Engineer: The target is bacterial oxidative damage protection protein: MADISCTRCGQTREGFERPPFPGAIGARIVGEICKDCWGQWLKQQTMLINHYGLNVMDPQARTFLTRNMDAFLFKAGQNEDVDTSKQGTINW

The starting nanobody is: QLQLVESGGGLVQAGGSMRLSCAASRNIADDYLGWHRQAPGKQRELVAKIDDYGAHYADSVKGRFTISRDNTKNTVYLQMNSLKVEDTAVYYCAAFDLHTLEVYWGQGTQVTVSS

Here is the predicted structure of the unmutated complex.
Amino acid sequence: MADISCTRCGQTREGFERPPFPGAIGARIVGEICKDCWGQWLKQQTMLINHYGLNVMDPQARTFLTRNMDAFLFKAGQNEDVDTSKQGTINW
Amino acid sequence: QLQLVESGGGLVQAGGSMRLSCAASRNIADDYLGWHRQAPGKQRELVAKIDDYGAHYADSVKGRFTISRDNTKNTVYLQMNSLKVEDTAVYYCAAFDLHTLEVYWGQGTQVTVSS
């Protein structure tokens, strides 16, 4: 209902009155993430599932998706990387 | 929220066939769906699933079991053919909500295969 200042995209857009996702991530989304950025995550989630062939009934796949959700929504807008070392690419 | 109710289980002779049904309380066209089973003293294991890439099966049931769904009836099915005593288990329907990443389970239906 109310607009919020979205921490991911920086724009003032409609936010969530109730969490769209359970747990601590959902509580954080309320007030911090606009509906547009949540929709972008859902598109990204579909891409990850299809690209990696994830078995979403496997708890490890859900953990992977949840970690990617957190990074997509909050690390792009919050960027913990300020604390260092960005460096860069690390290839294995 | 989503409620899942399995039906169709029972006693069947080895070599026989049985069809399980799972009725969902809402539209499931966008959910990933599956069947799991748990034999006594064993861990629950995946039997079959439907996702964006189609149907997938555990090696132990390939060629014998078929998962399908009817989105107009909000129902998912497991056709089990050439049943073996080793298929004896409680069979559970499962659904995965792509938006909340929540997994929903039915109450289970017993399948007993006698020799």
């Amino acid at each position: 209902m109310a607009d919020i200042s979205c921490t991911r995209c920086g724009q003032t857009r409609e936010g969530f009155e109730r969490p769209p996702f359970p747990g601590a991530i959902g509580a954080r989304i309320v007030g911090e993430i606009c509906k547009d950025c949540w929709g972008q995550w859902l598109k990204q989630q579909t891409m990850l599932i299809n690209h990696y062939g994830l078995n979403v009934m496997d708890p490890q796949a859900r953990t992977f998706l949840t970690r990617n959700m957190d990074a997509f929504l909050f690390k792009a807008g919050q960027n913990e990387d300020v604390d260092t070392s960005k460096q860069g690419t690390i290839n294995w | 929220q989503l409620q899942l109710v399995e039906s169709g289980g029972g006693l069947v002779q080895a070599g026989g066939s049985m069809r399980l049904s799972c009725a969902a309380s809402r539209n499931i066209a966008d959910d990933y769906l599956g069947w799991h089973r748990q034999a006594p003293g064993k861990q629950r294991e995946l039997v079959a699933k439907i996702d964006d890439y189609g149907a997938h099966y555990a090696d132990s049931v390939k060629g014998r079991f078929t998962i399908s769904r009817d989105n107009t009836k909000n129902t998912v099915y497991l056709q089990m053919n050439s049943l073996k005593v080793e298929d004896t288990a409680v069979y559970y329907c499962a659904a995965f909500d792509l938006h909340t990443l929540e997994v929903y389970w039915g109450q289970g239906t017993q399948v007993t295969v006698s020799s």

Where do they meet?

Analyst: All structures and binding effects here are computed predictions rather than measurements. Numbering runs sequentially along each chain. The nanobody's CDR3 lies against target loop residues Phe21, Pro22, Val56 and Met57 and helix residues Leu42, Gln45, Arg62 and Leu65. CDR1 and CDR2 reach target Ile49 and Asn50. Each candidate is compared with its parent, the best design so far.

Engineer: What does Lys49→Arg/Tyr53→Asn/Ala95→Glu/Thr100→Val do?

Analyst: Predicted affinity is lower. In the parent, Tyr53 rests on target Asn50 and Thr100 on target Pro22, while Ala95 grazes target Met57. Glutamate may suit that nonpolar neighbor poorly, but the candidate cannot be placed reliably, so the cause is uncertain.

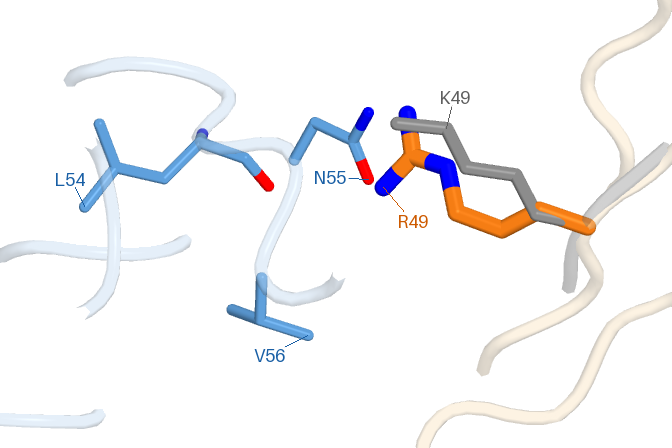
Lys49→Arg overlaid on the parent's pose near target Leu54, Asn55 and Val56, with the old side chain gray, the new orange and the target blue. Each close-up shows one of several predicted models, with close polar atoms joined by dashes; the description keeps to bonds found in a majority of the models.

Engineer: And Tyr32→Trp/Asp52→Tyr/His99→Ile/Val103→Gln?

Analyst: It is strongly disfavored by the calculation, with no dependable binding geometry. The mutations alter Tyr32, which meets target Ile49 and Val56; His99, against target Leu42; and Val103, against target Met57 and Arg62. None can be blamed alone.

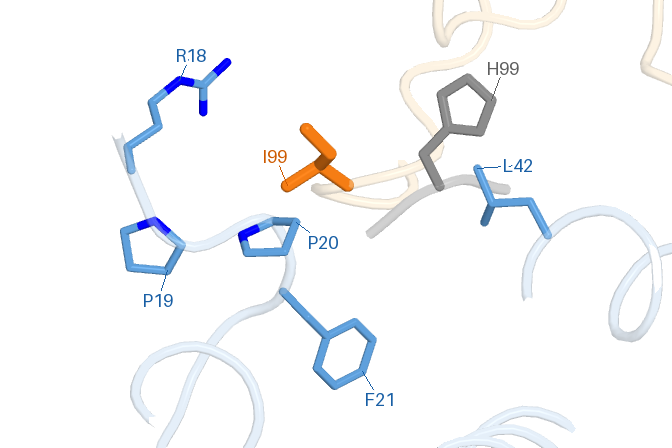
His99→Ile near target Pro20, Phe21 and Leu42.

Engineer: What about Leu98→Ile?

Analyst: Predicted affinity is higher, and this becomes the parent. Both residues hydrogen-bond through their backbone to target Gln45, so the contacts don't explain the gain. Isoleucine's branching near the backbone might steady CDR3.

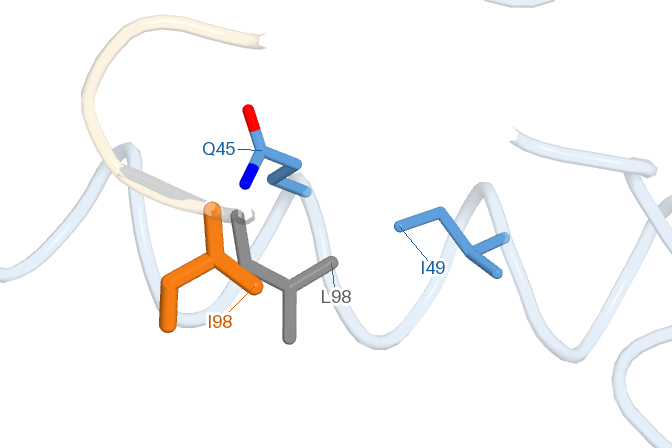
Leu98→Ile beside target Gln45 and Ile49.

Engineer: How does Tyr57→Leu/His99→Leu fare?

Analyst: Predicted affinity is much lower, and the candidate's placement is uncertain. The binder's Tyr57 has no consistent target contact, which makes losing His99 at the interface the likelier cause, though an indirect CDR2 effect is possible.

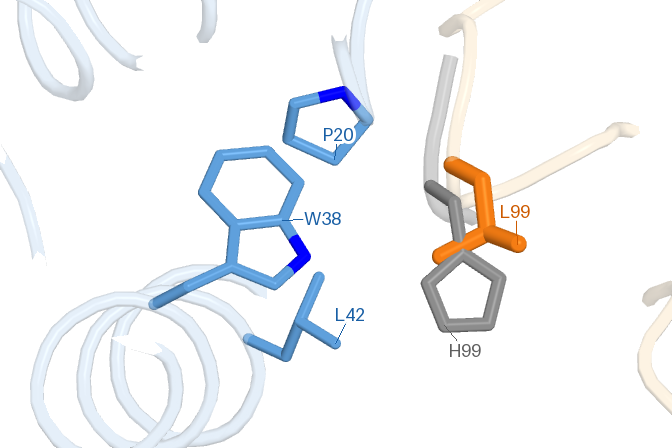
His99→Leu near target Pro20, Trp38 and Leu42.

Engineer: And Ala29→Ile/Tyr53→Asp/Gly54→Arg/Leu101→Met?

Analyst: The calculation strongly favors it, and all four carry forward. Met101 sits against target Phe21 and Leu65 as leucine did, perhaps fitting better because it is flexible. Asp53 gives up tyrosine's contact with target Asn50, Arg54 just brushes that residue, and Ile29 makes no lasting contact. Elsewhere, the binder's Tyr32 gains packing and a hydrogen bond with target Thr46, and Ala94 regains target Met57. The credit belongs to the set.

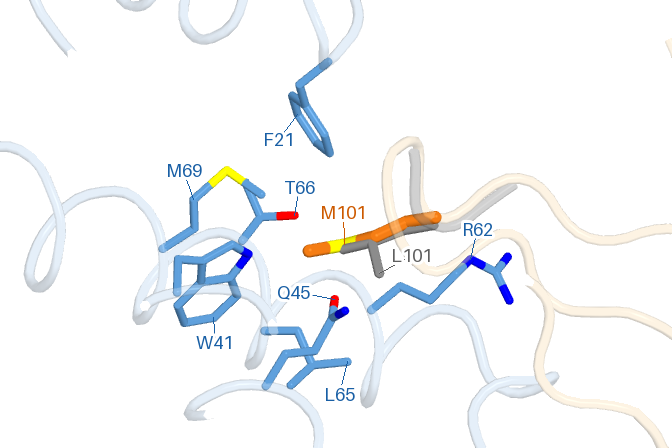
Leu101→Met among target Phe21, Trp41, Arg62, Leu65 and Met69.

Engineer: What happens with Val103→Gln alone?

Analyst: Predicted affinity is far lower. Valine lies against target Met57 and Arg62, whereas glutamine yields no trustworthy complex. A longer, polar side chain probably suits this patch less than a compact hydrophobic one.

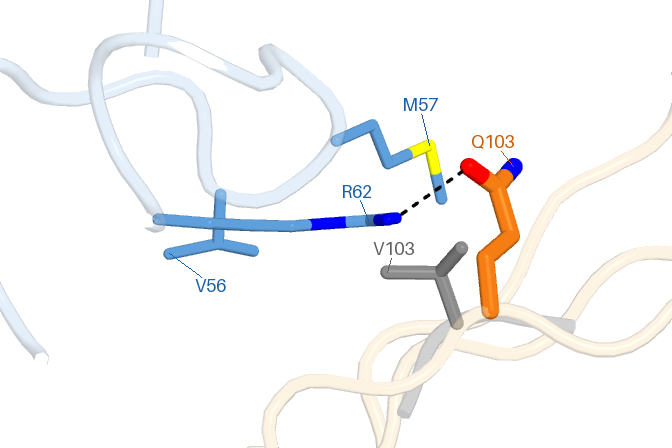
Val103→Gln beside target Val56, Met57 and Arg62.

Engineer: And Asp31→Tyr/Asp52→Gly/His56→Thr/Met101→Leu?

Analyst: This is heavily disfavored by the calculation. Leu101 still meets target Phe21 and Leu65, positions 31 and 52 stay off the target, and Thr56 loses histidine's faint touch on target Asn50. Meanwhile, His99 trades its hydrogen bond to target Trp38 for contact with target Leu42, and the binder's Tyr32 and Trp105 lose their packing against target Thr46 and Met57, respectively. That suggests a shift across the interface.

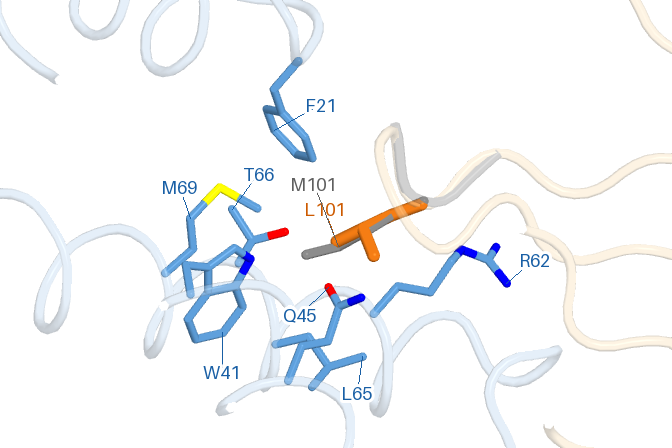
Met101→Leu among target Phe21, Trp41, Arg62 and Leu65.

Engineer: What of Arg54→Ser/Phe96→Ser/Thr100→Ala/Met101→Arg?

Analyst: Predicted affinity is much lower, and no reliable arrangement emerges. Serine removes the Phe96 ring that lies against target Gln45, Val56 and Arg62. Alanine shortens the side chain on target Pro22, and arginine brings charge toward hydrophobic target Phe21 and Leu65. Any of these could hurt.

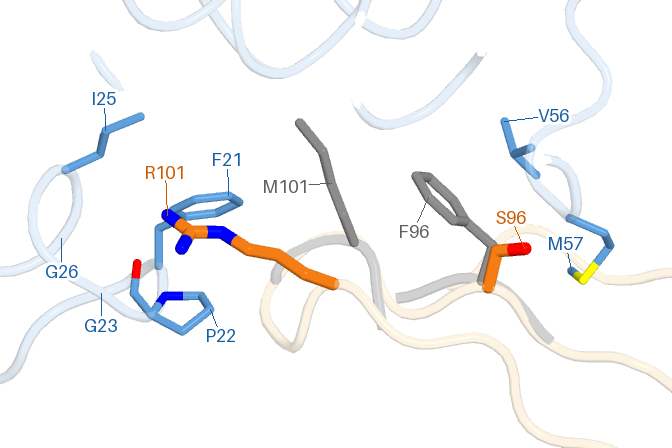
Met101→Arg/Phe96→Ser overlaid on the parent's pose, with target Phe21, Pro22, Val56 and Met57.

Engineer: And Phe96→Asp by itself?

Analyst: The calculation strongly disfavors it and cannot settle on a binding mode. A small carboxylate presumably cannot replace the ring's broad contact around target Val56, even with positively charged target Arg62 nearby.

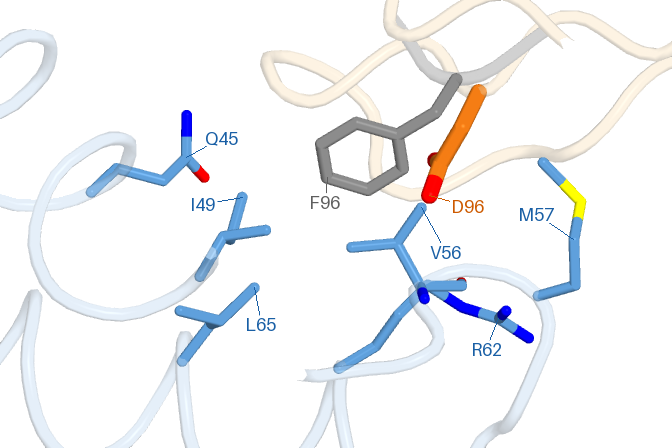
Phe96→Asp overlaid on the parent's pose near target Gln45, Val56 and Arg62.

Engineer: How about Tyr32→Ser/His99→Trp?

Analyst: Predicted affinity is lower. Trp99 spreads across target Phe16, Pro20, Trp38 and Leu42 but lacks histidine's hydrogen bond to that Trp38. Ser32 loses tyrosine's hold on target Thr46 and Ile49. The added packing apparently doesn't repay those losses.

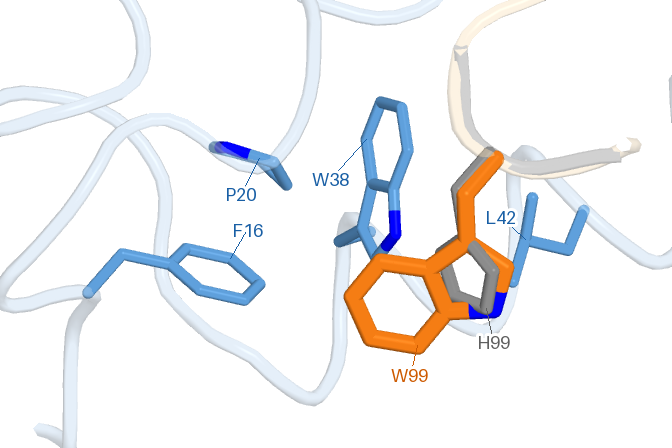
His99→Trp among target Phe16, Pro20, Trp38 and Leu42.

Engineer: And Asp31→Tyr/Asp51→Glu?

Analyst: It is favored by the calculation and becomes the parent. Asp51 only skims target Asn50, and the longer Glu51 also skims target Ile49. Position 31 still has no stable contact, and Tyr32 loses packing against target Thr46 while keeping its hydrogen bond. These small changes leave the gain unexplained.

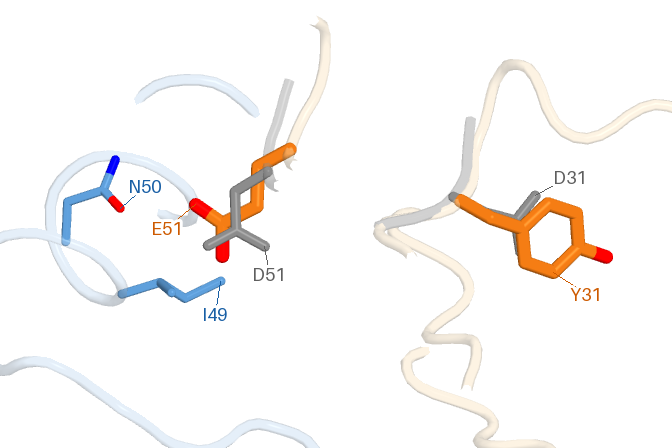
Asp51→Glu/Asp31→Tyr with target Ile49 and Asn50.

Engineer: What does Tyr32→Thr/His99→Phe/Thr100→Leu/Met101→Glu give?

Analyst: Far lower predicted affinity, without a credible pose. Threonine is probably too short to reach target Thr46, phenylalanine cannot reproduce the hydrogen bond to target Trp38, and glutamate puts charge where methionine meets target Phe21 and Leu65. Their effects can't be separated.

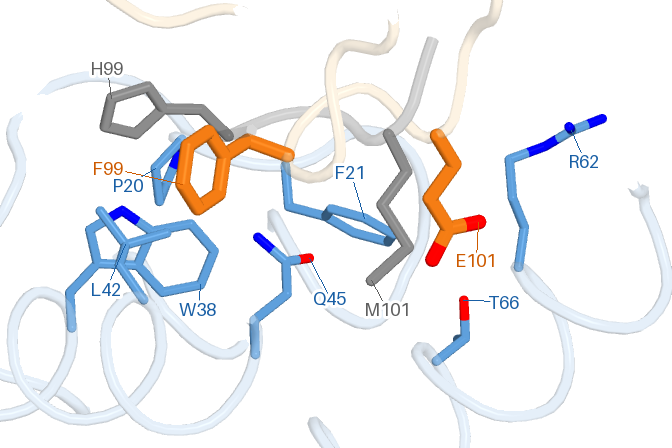
His99→Phe/Met101→Glu overlaid on the parent's pose near target Phe21, Trp38, Leu42 and Arg62.

Engineer: And Val103→Ile/Tyr104→Leu?

Analyst: The pair is strongly disfavored by the calculation. Ile103 keeps valine's contacts with target Met57 and Arg62, but position 104 loses its light touch on that methionine, and the binder's Ala94 no longer packs against it. Extra bulk at 103 might disturb a close fit, though losing the tyrosine could matter too.

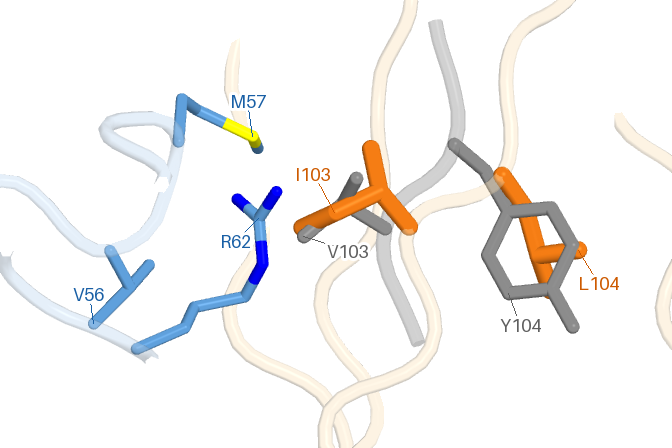
Val103→Ile/Tyr104→Leu near target Val56, Met57 and Arg62.

Engineer: What about Ala94→Tyr/Phe96→Tyr?

Analyst: Predicted affinity is essentially unchanged, so the parent stays. Tyr94 retains contact with target Met57. Tyr96 keeps target Val56 and Arg62 and now hydrogen-bonds to target Gln45, while Met101 adds target Thr66 and Met69. The cost of taking hydroxyl groups out of water may offset the new contacts.

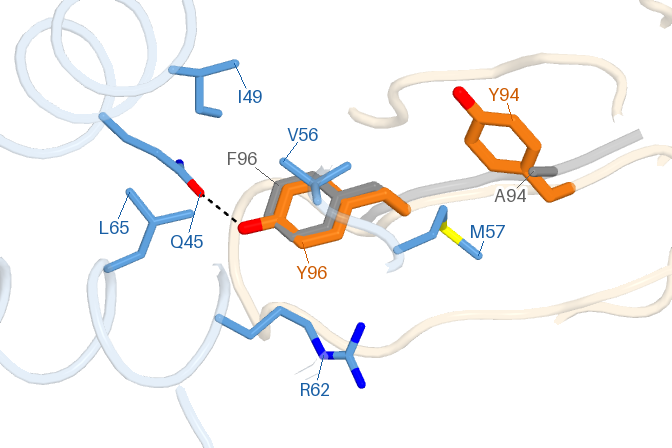
Phe96→Tyr/Ala94→Tyr beside target Gln45, Val56, Met57 and Arg62.

Engineer: And Tyr32→Lys/His99→Val?

Analyst: Predicted affinity is much lower. The hydrogen bonds to target Thr46 and Trp38 disappear. Lys32 merely grazes target Ile49, and Val99 sits loosely by target Pro20, Phe21, Trp38 and Leu42. Neither seems able to replace a ring that both packs and hydrogen-bonds.

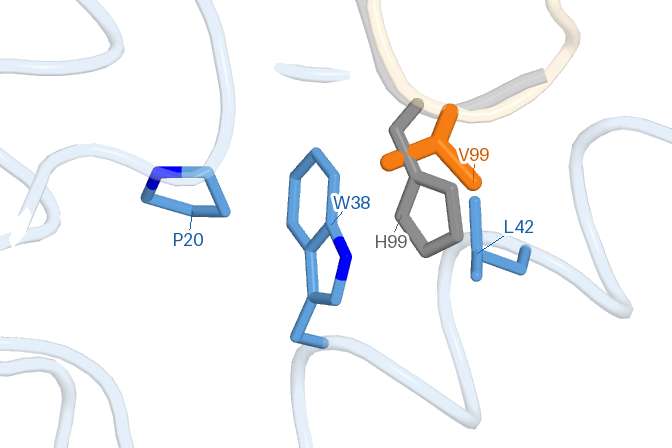
His99→Val near target Pro20, Trp38 and Leu42.

Engineer: How does Phe96→Trp fare?

Analyst: The calculation disfavors it by a wide margin. Tryptophan keeps target Gln45 and Val56, adds target Ile49, Met57 and Leu65, and hydrogen-bonds to the backbone of target Val56. However, it loses target Arg62, and His99 stops packing against target Trp38. The larger ring may gain its contacts by upsetting the surrounding fit.

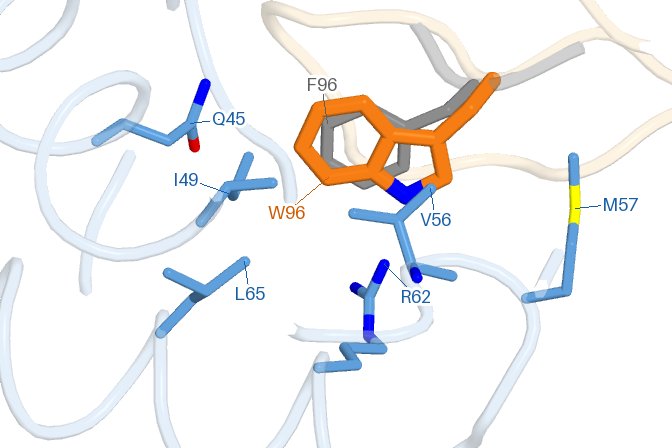
Phe96→Trp among target Gln45, Ile49, Val56, Met57, Arg62 and Leu65.

Engineer: Which design is best overall?

Analyst: The one carrying Ala29→Ile/Asp31→Tyr/Asp51→Glu/Tyr53→Asp/Gly54→Arg/Leu98→Ile/Leu101→Met. Its predicted affinity is far higher than the starting nanobody's, and its interface is modelled with confidence.

Its sequence is: QLQLVESGGGLVQAGGSMRLSCAASRNIIDYYLGWHRQAPGKQRELVAKIEDDRAHYADSVKGRFTISRDNTKNTVYLQMNSLKVEDTAVYYCAAFDIHTMEVYWGQGTQVTVSS

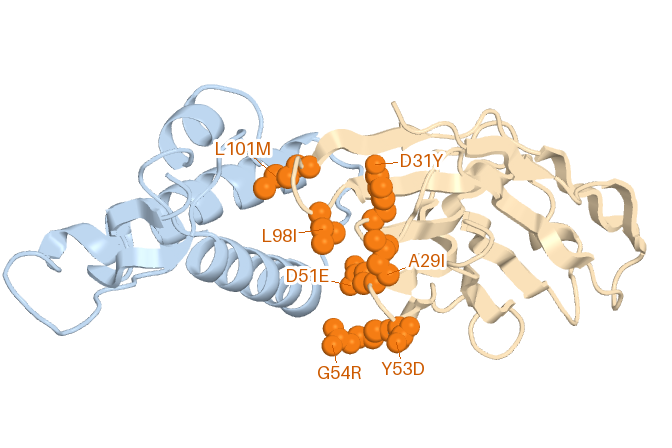
The final complex, with the target pale blue, the binder pale orange and side chains that differ from the start as orange spheres.

Engineer: So what does this target want from a binder?

Analyst: The predictions favor a closely fitted, mostly hydrophobic CDR3. That means Phe96 against target Gln45, Val56 and Arg62, Ile98 with its backbone bonded to target Gln45, and compact Val103 joining Ala94 and Trp105 around target Met57. Tyrosines at 94 and 96 are tolerated together. Thr100 covers target Pro22, and Met101 meets target Phe21 and Leu65, though its advantage over leucine appears only alongside other mutations.

Around that core, they favor hydrogen-bonding rings, Tyr32 at target Thr46 and His99 at target Trp38, again judging from combined mutations. The binder's Lys49 also bonds to the backbone of target Leu54.

They disfavor aspartate or tryptophan at 96, glutamine at 103, and combinations that put charge at 101 or replace Tyr32 or His99. Extra contacts alone do not ensure higher predicted affinity.